User: How does this antibody Fv sit on its target, the ribosomal silencing factor RsfS from Erysipelothrix?

Target: MELLELIKKTMEDKKAHDVVVVDFKNTSPICDYFVICDASNARQVNAISEAIDEAVSKQGYAIRRSDSKTDSPWILLDAGDVVAHVFLTEERQRYNLEKLYAEYISQ

Starting design: VH: QVQLQQSGPRLVRPSQTLSLTCAISGDSINDGWALWSWIRQSPSRGLEWLGRTSARRPGANDYAVSVKSRITVNPDTSRNQFTLQLNSVTPEDTALYYCARNPGGLKAGVPPYFAYWGQGTLVTVSS VL: QSALTQPASVSGSPGQSITISCTGTSSDGGFIGPVNWYQQHPDKAPKVLLYEDYKRPSGVSSRFSGSKSGNTASLTISGLQAEDQADYHCSSLISGNTIVFGGGTKLTVL

Predicted starting complex, target first:
């Protein structure tokens, strides 16, 4: 399974809210894609993040998460070409990455 | 700890290429999340972000629309430095040029802010 | 013209509080992303004071605080001191990967 689809599926299987893909179309110095979701509480944010880390690692991809705190309101997982963002719902609204990168979102 | 040291000519003739170098110490250009930027400052336009690069994806750079047709920013991993090339300069490109870097860590580059700045290089474009 | 508008100057007396605004004026309804604030003393490079609207890096005094409402960000400096006399710049993302700075605000401490 392609890395992007693996991460999307993992978020969906863990009942993450409102999964959105930002496709930079090779114009980003960071990655090809952001995949953004949120959850209602920090425990769920951590659980989704651990599931992504496990699924990506099991497929043999390198992955690195932004911190190991179980109560973080925002966890970033760097899988190289794909970067996952798992937010607490209110924290997602504060950053509004979807508005910043609206031109890279096709849905 | 992280220090950015700039070098390059201070006088450039119109129509020529402005070339500056930013040498990095206290960290590696290969920090996988680091974004290396050039910013300039003039009395008429204030601070103006010009563009950025990363060693992670050296061919996928972000440039300001105002200079996009004339600018190149490149990492030089062998020398732990990055460069600015600004083609076809005019006297309006006269400014104090800074290199800058986001803070370390994964989240600090989304969205980025400039935690480290070079000392500045005043470049005059005149005949 | 900058897509971020700041007042050209503000002033205050020692011990007072002042606020510097930064307002988005781009054609996208004035939208601004997370706002950063920089302090710049004469002949020095800018130094970050605040990032992501309100967050302070280690070593920045709690006298500096920030907020954002709609397309306007505010930097508040409480307990003004003589060393606060400097230029203050805001910056933000305004669309995609475009980083812009405001025109800058000169703060005079009377």
């Amino acid at each position: 399974m392609e890395l992007l689809e693996l991460i999307k599926k993992t978020m969906e299987d863990k009942k993450a809210h409102d999964v959105v893909v930002v496709d930079f179309k090779n114009t980003s110095p960071i990655c090809d894609y952001f995949v953004i979701c949120d959850a209602s509480n920090a425990r769920q944010v951590n659980a989704i993040s651990e599931a992504i880390d496990e699924a990506v690692s099991k497929q043999g991809y390198a992955i690195r998460r932004s911190d190991s705190k179980t109560d973080s309101p925002w966890i970033l997982l760097d899988a190289g070409d794909v970067v996952a963002h798992v937010f607490l719902t209110e924290e997602r609204q504060r950053y509004n990455l979807e508005k910043l990168y609206a031109e890279y979102i096709s849905q | 700890q992280v220090q950015l040291q700039q070098s390059g000519p201070r006088l450039v003739r119109p129509s020529q290429t402005l070339s500056l170098t930013c040498a990095i110490s206290g960290d590696s250009i290969n920090d996988g999340w680091a974004l290396w930027s050039w910013i300039r400052q003039s009395p008429s336009r204030g601070l103006e972000w010009l563009g950025r690069t990363s060693a992670r994806r050296p061919g996928a750079n972000d440039y300001a629309v105002s200079v996009k047709s004339r600018i190149t920013v490149n990492p030089d991993t062998s020398r732990n430095q990055f460069t600015l090339q600004l083609n076809s300069v005019t006297p309006e490109d006269t400014a104090l040029y800074y290199c800058a870097r986001n803070p370390g860590g994964l989240k600090a580059g989304v969205p980025p802010y400039f935690a480290y700045w070079g000392q500045g290089t005043l470049v005059t474009v005149s005949s | 013209q900058s897509a971020l508008t700041q007042p050209a100057s503000v002033s205050g007396s020692p011990g007072q509080s002042i606020t510097i605004s930064c307002t988005g004026t781009s054609s996208d309804g004035g939208f601004i992303g997370p706002v950063n604030w920089y302090q710049q003393h004469p002949d020095k490079a800018p130094k970050v004071l605040l990032y992501e609207d309100y967050k302070r890096p280690s070593g920045v005094s709690s006298r500096f605080s920030g907020s954002k409402s709609g397309n306007t960000a505010s930097l508040t400096i409480s307990g003004l001191q003589a060393e606060d006399q400097a230029d203050y710049h805001c910056s933000s993302l305004i669309s995609g990967n475009t980083i812009v700075f405001g025109g800058g605000t000169k703060l005079t401490v009377l």

Expert: Every structure and outcome here is computed, and none rests on a binding measurement. Numbering runs sequentially along each chain. Binder residues carry HC or LC, for heavy or light chain, and unprefixed residues are the target's.

CDR-H1 and CDR-H2 gather around the loop at P29 and I30, where HC R56 forms a salt bridge with D78 and HC R57 pairs with D32 and D81. CDR-H3 lays HC L106, HC K107 and HC V110 across the strands bearing F34, W74 and L76. The light chain covers the helical stretch containing Y95, K99 and L100.

User: What does LC G33A do?

Expert: Predicted binding is essentially unchanged. The added methyl group turns a glancing contact between CDR-L1 and L100 into a fuller one, while HC V110 loses touch with F34. The starting design remains the running best.

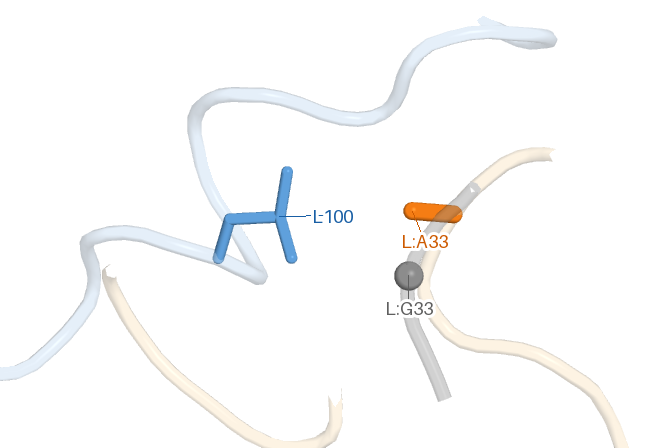
LC G33A beside L100, with the old side chain in gray, the new in orange and target residues in blue. Here and below, any dashes link polar atoms that lie close in one sampled model; the text counts only contacts that most of the models share.

User: What about HC K107R with HC G109A?

Expert: The calculation favors this mutant, and it becomes the running best. The CDR-H3 lysine lies against S66, W74 and L76, pairs with D67 and hydrogen-bonds to the W74 backbone. Arginine keeps only the packing against W74, but adds a hydrogen bond to Y95. HC A109 grazes I30, where glycine has no lasting contact, and LC D53 gains a salt bridge with R94. Because the mutations arrive together, neither can claim the credit alone.

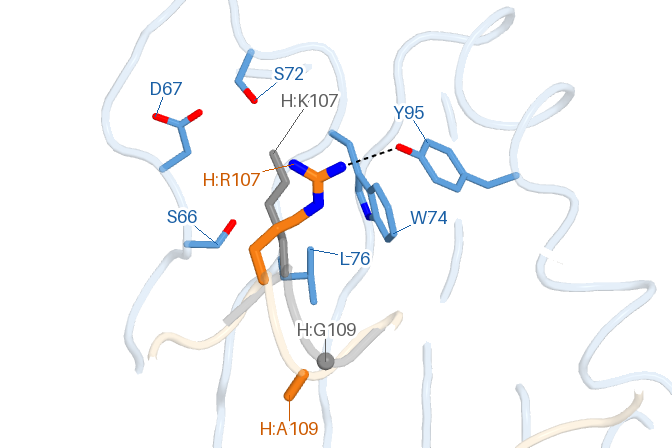
HC K107R and HC G109A, with S66, D67, W74, L76 and Y95.

User: On that background, how do LC F31Y and LC P34F fare?

Expert: They make no real difference to the prediction, so neither is kept. The tyrosine retains K99 and L100 but lets go of N96. The phenylalanine extends proline's contact with Y95 to L97 and L100, so covering more of this hydrophobic patch does not necessarily help.

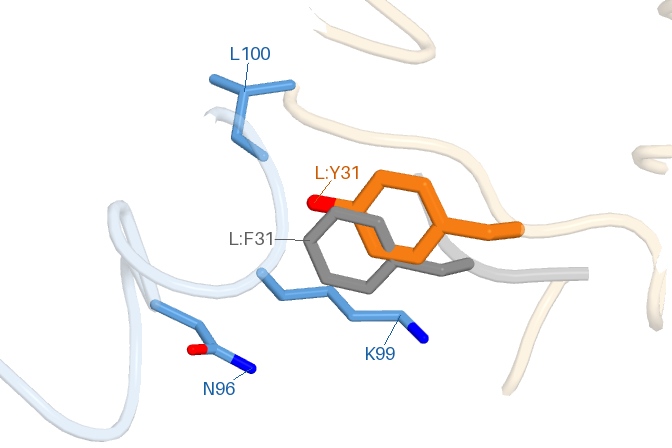
LC F31Y near N96, K99 and L100.

User: And HC S54K?

Expert: It is predicted to impair binding and is dropped. The small CDR-H2 serine hydrogen-bonds to the backbone of P29, whereas lysine merely rests against that residue. HC W33 also loses I30, and HC R56 loses its salt bridge with D78. A long, positive side chain probably fits poorly here, close to two binder arginines.

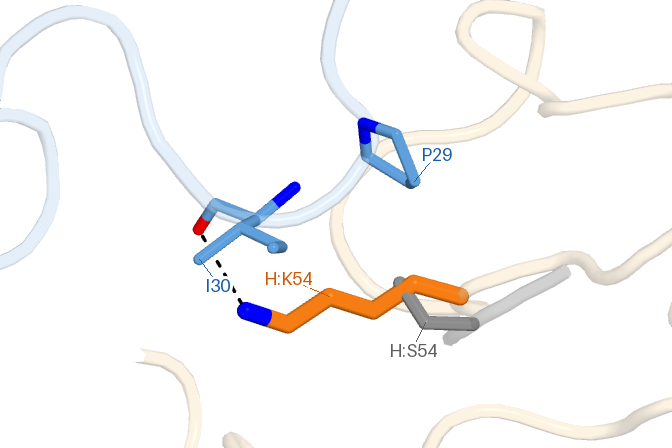
HC S54K next to P29 and I30.

User: What happens with HC A108S and LC L93Q?

Expert: Binding is predicted to improve, and both join the running best. In CDR-L3, glutamine preserves leucine's contact with L100 and adds a hydrogen bond to Y101. A like-charge approach between LC K55 and R94 also disappears. HC position 108 has no steady target contact with either side chain, which makes the glutamine the likelier contributor, although an effect of serine on loop shape cannot be excluded.

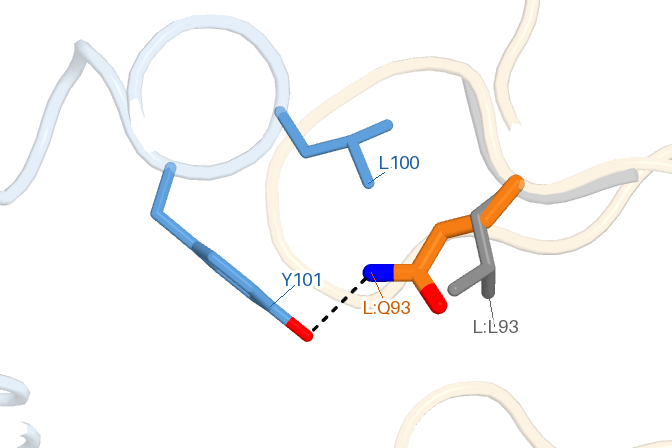
LC L93Q with L100 and Y101.

User: How about HC A60K plus LC F31Y?

Expert: The calculation is indifferent, and the running best stands. Alanine touches T27 and S28, while lysine shifts to N26 and T27 and hydrogen-bonds to N26. The tyrosine keeps K99 and L100 and adds a hydrogen bond to the N96 backbone. These new bonds may only repay the cost of taking polar groups out of water.

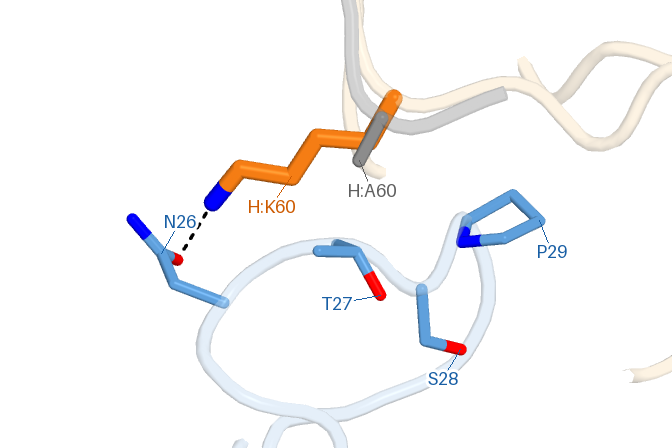
HC A60K along N26, T27, S28 and P29.

User: What if HC A60Y is paired with HC L106I?

Expert: Predicted binding stays level, and neither is carried forward. Tyrosine adds N26 to alanine's contacts with T27 and S28. Isoleucine holds L76 and D78 as leucine does, but trades V83 for S66. Both positions seem to tolerate a change of shape.

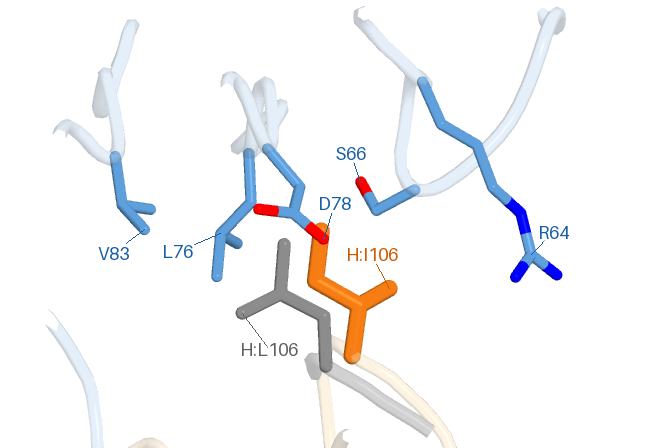
HC L106I among R64, S66, L76, D78 and V83.

User: What comes of HC R107Y with HC V110I?

Expert: This mutant is disfavored by the calculation and set aside. Tyrosine gives up arginine's hydrogen bond to Y95, settling against S66, W74 and L76 with hydrogen bonds to S66 and the W74 backbone. Isoleucine keeps valine's contacts with F34, W74 and L76 and exchanges L97 for H85. LC K55 again comes near the like charge of R94. Losing the positive charge at HC position 107 may matter, but this pair cannot separate the two mutations.

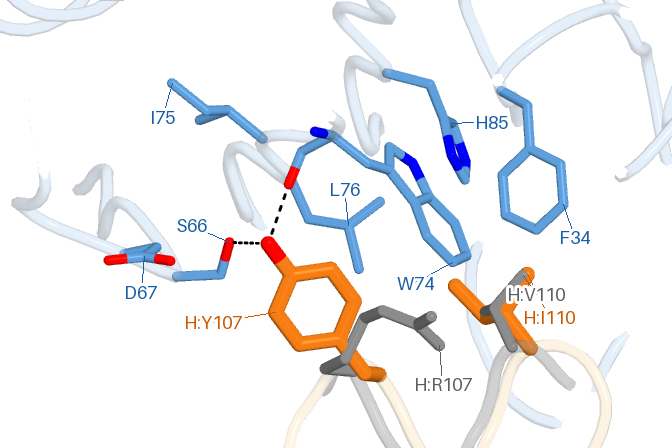
HC R107Y and HC V110I, with F34, S66, W74, L76 and H85.

User: And HC R107F by itself?

Expert: It is predicted to impair binding, so arginine stays. Phenylalanine lies against S66, W74 and L76 without bonding to Y95, and L76 now meets HC W33 instead of HC V110. Both aromatic replacements touch more of the target yet appear in poorer mutants, which suggests that this position prefers a flexible, positively charged side chain.

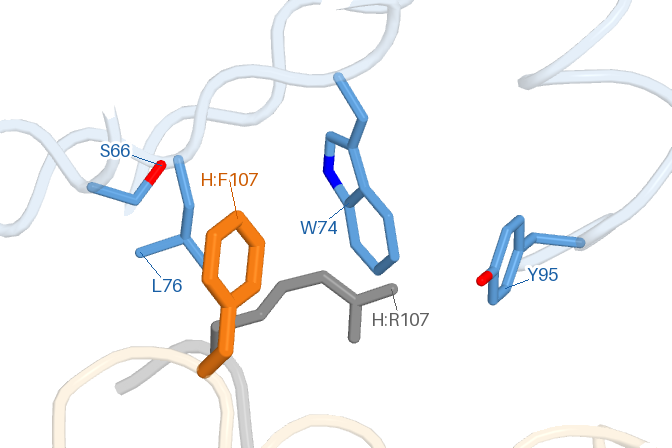
HC R107F beside S66, W74, L76 and Y95.

User: What is the effect of HC P111I?

Expert: It is favored by the calculation and enters the running best. Proline only brushes W74, whereas isoleucine sits against both W74 and Y95. Next door, HC V110 gains contact with H85 and a hydrogen bond from its backbone to Y101. The gain comes even though HC L35 loses I30 and HC R56 loses its links to D78 and the G80 backbone. Isoleucine plausibly fills a hydrophobic space between the two rings, and removing proline may also let the loop settle differently.

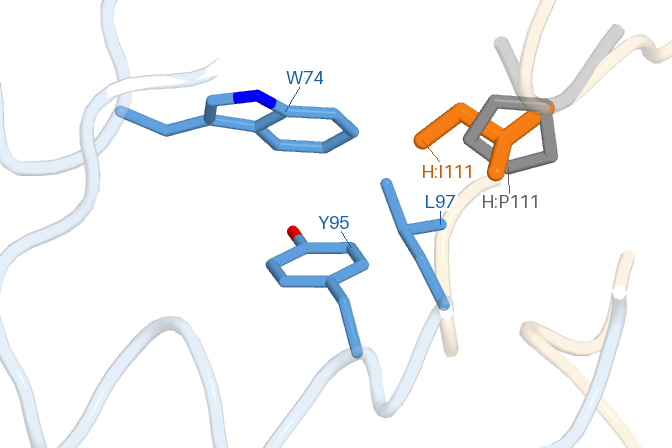
HC P111I with W74, Y95 and L97.

User: From there, what do LC D28E and LC D53E do?

Expert: The prediction hardly moves, and both aspartates stay. Each mutation lengthens an acidic side chain by one carbon. LC E53 maintains the salt bridge with R94, but LC E28 loses the one with K99 and finds no steady partner. The K99 pairing therefore seems to contribute little.

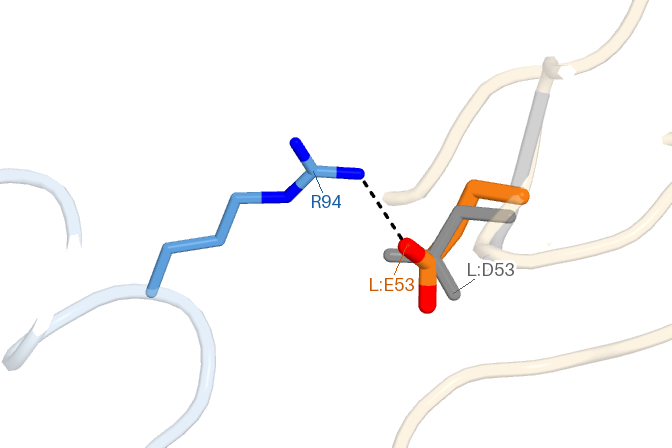
LC D53E facing R94.

User: How does HC L106I do alongside LC G96S?

Expert: This mutant is computed to bind about as well as the running best and is not adopted. Isoleucine meets L76, D78 and V83 just as leucine does. Serine retains glycine's backbone-to-backbone hydrogen bond with L100, adds contact with Y101 and Y104, and hydrogen-bonds to E103. The contacts do not explain why these additions bring no gain.

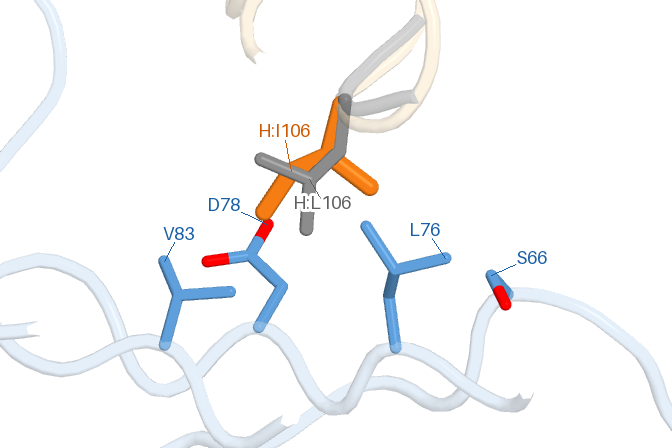
HC L106I near S66, L76, D78 and V83.

User: What about HC A60K and LC F31Y, now that HC I111 is present?

Expert: The pair is again neutral in the calculation and is left out. Lysine exchanges alanine's contact with S28 for N26 and T27, with a hydrogen bond to N26. The tyrosine simply reproduces phenylalanine's contacts with K99 and L100, so either ring appears to serve.

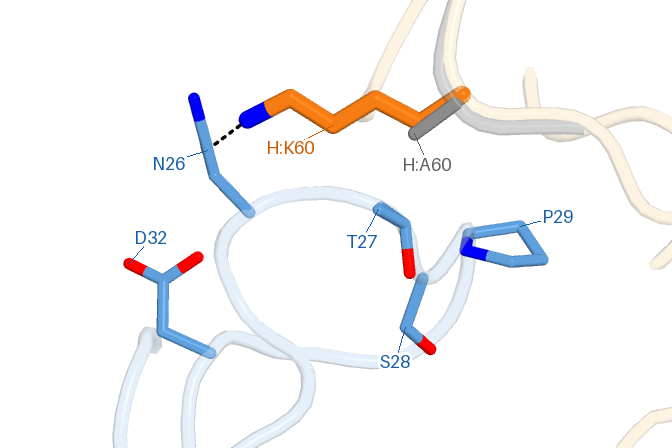
HC A60K with N26, T27, S28, P29 and D32.

User: And HC R57D together with HC V110W?

Expert: Binding is predicted to be severely impaired, and the running best is retained. HC R57 pairs with D32 and D81, hydrogen-bonds to the S28 backbone and lies along P29, I30 and C31. Aspartate keeps only P29 and brings negative charge to an acidic region.

Tryptophan keeps F34 but turns toward F24, I30 and C31, abandoning valine's contacts with W74, H85 and L97 and the backbone hydrogen bond to Y101. HC R107 also loses its bond to Y95. Charge repulsion and excess bulk are both plausible causes, though their shares are unknown.

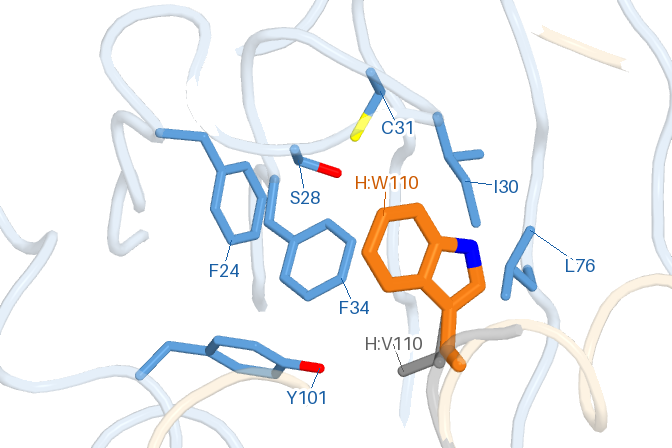
HC V110W among F24, I30, C31, F34 and Y101.

User: What follows from LC P34L and LC Y54Q?

Expert: No appreciable change in binding is predicted, so neither is taken up. Leucine touches Y95 as proline does, while glutamine only skims R94, against which the tyrosine rests. That ring contact in CDR-L2 looks dispensable.

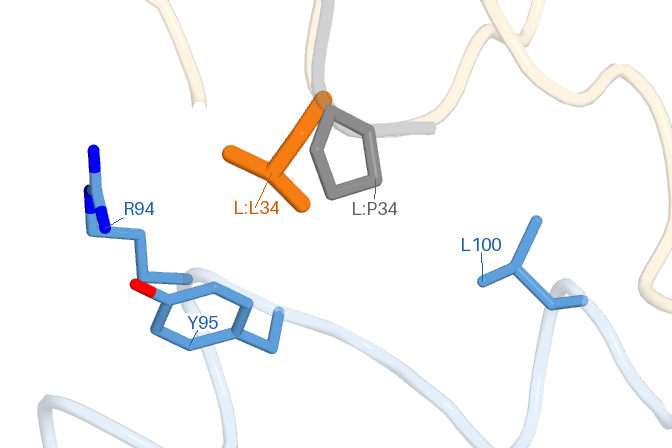
LC P34L near R94, Y95 and L100.

User: How do HC A60G and HC V110I fare?

Expert: They leave predicted binding about where it is, and the running best holds. Glycine reduces alanine's contact with S28 to a light touch along T27 to P29. Isoleucine keeps F34, W74 and the backbone hydrogen bond to Y101, with L76 replacing H85 and L97. A modest enlargement seems acceptable here, which points to HC R107Y as the likelier liability in its earlier pairing with HC V110I.

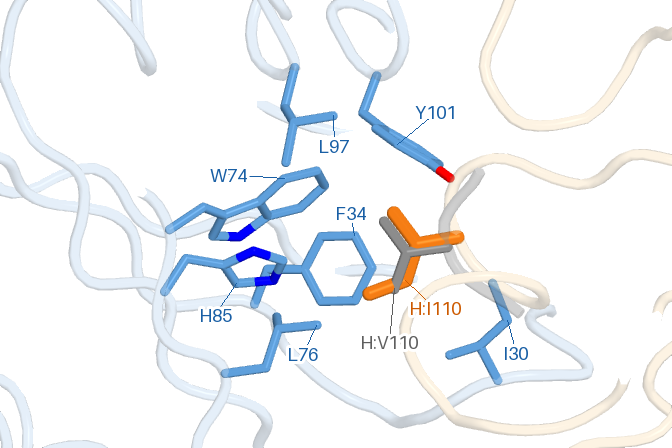
HC V110I with F34, W74, L76, H85, L97 and Y101.

User: What does HC R107K do?

Expert: The calculation rates it about equal, and arginine is kept. Lysine touches W74 and L76 without the hydrogen bond to Y95, and HC V110 loses W74. The Y95 bond thus seems optional, and the charge or flexibility shared by lysine and arginine better explains why the aromatics fare worse. This also hints that HC G109A contributes to the earlier gain with HC K107R, although the background now differs.

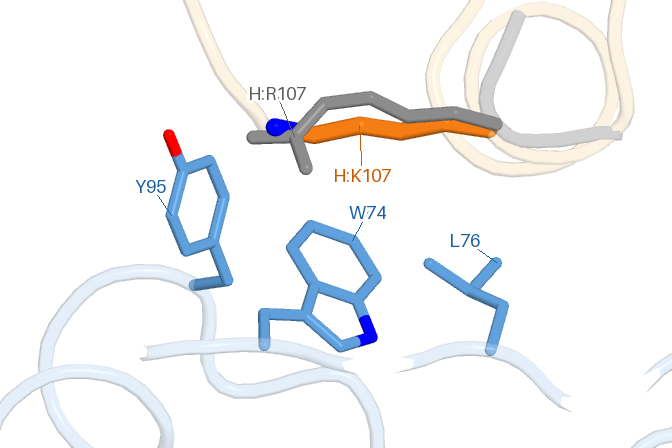
HC R107K beside W74, L76 and Y95.

User: Which design comes out best overall?

Expert: It is the one carrying HC K107R, HC A108S, HC G109A, HC P111I and LC L93Q. The calculation favors it over the start by a large margin and models its interface with confidence.

Its sequence: VH: QVQLQQSGPRLVRPSQTLSLTCAISGDSINDGWALWSWIRQSPSRGLEWLGRTSARRPGANDYAVSVKSRITVNPDTSRNQFTLQLNSVTPEDTALYYCARNPGGLRSAVIPYFAYWGQGTLVTVSS VL: QSALTQPASVSGSPGQSITISCTGTSSDGGFIGPVNWYQQHPDKAPKVLLYEDYKRPSGVSSRFSGSKSGNTASLTISGLQAEDQADYHCSSQISGNTIVFGGGTKLTVL

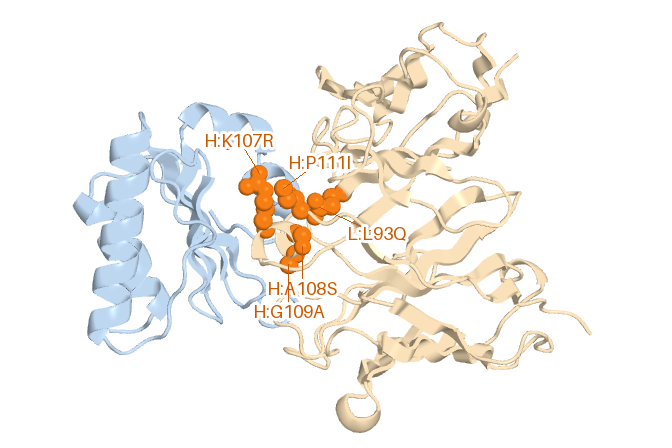
The whole final complex, with the target in pale blue, the binder in pale orange and side chains that differ from the start as orange spheres.

User: So what does this target want from a binder?

Expert: The predictions favor a CDR-H3 that presents medium-sized aliphatic side chains to the target's strands and the neighboring Y95. That means leucine or isoleucine at HC 106, valine or isoleucine at HC 110, and isoleucine at HC 111 against W74 and Y95, the only gain traced to a single mutation. HC 107 does best with arginine or lysine.

Around P29, they favor a small hydrogen-bonding residue at HC 54 and arginine at HC 57, facing D32 and D81. Near L100 and Y101, glutamine at LC 93 offers both packing and a hydrogen bond, though its support comes from a paired change, as does that for HC S108 and HC A109.

They argue against lysine at HC 54, an aromatic ring at HC 107, and above all aspartate at HC 57 combined with tryptophan at HC 110. Extra contacts from HC 60 or from LC 31, 33, 34 and 96 are tolerated but bring no predicted gain.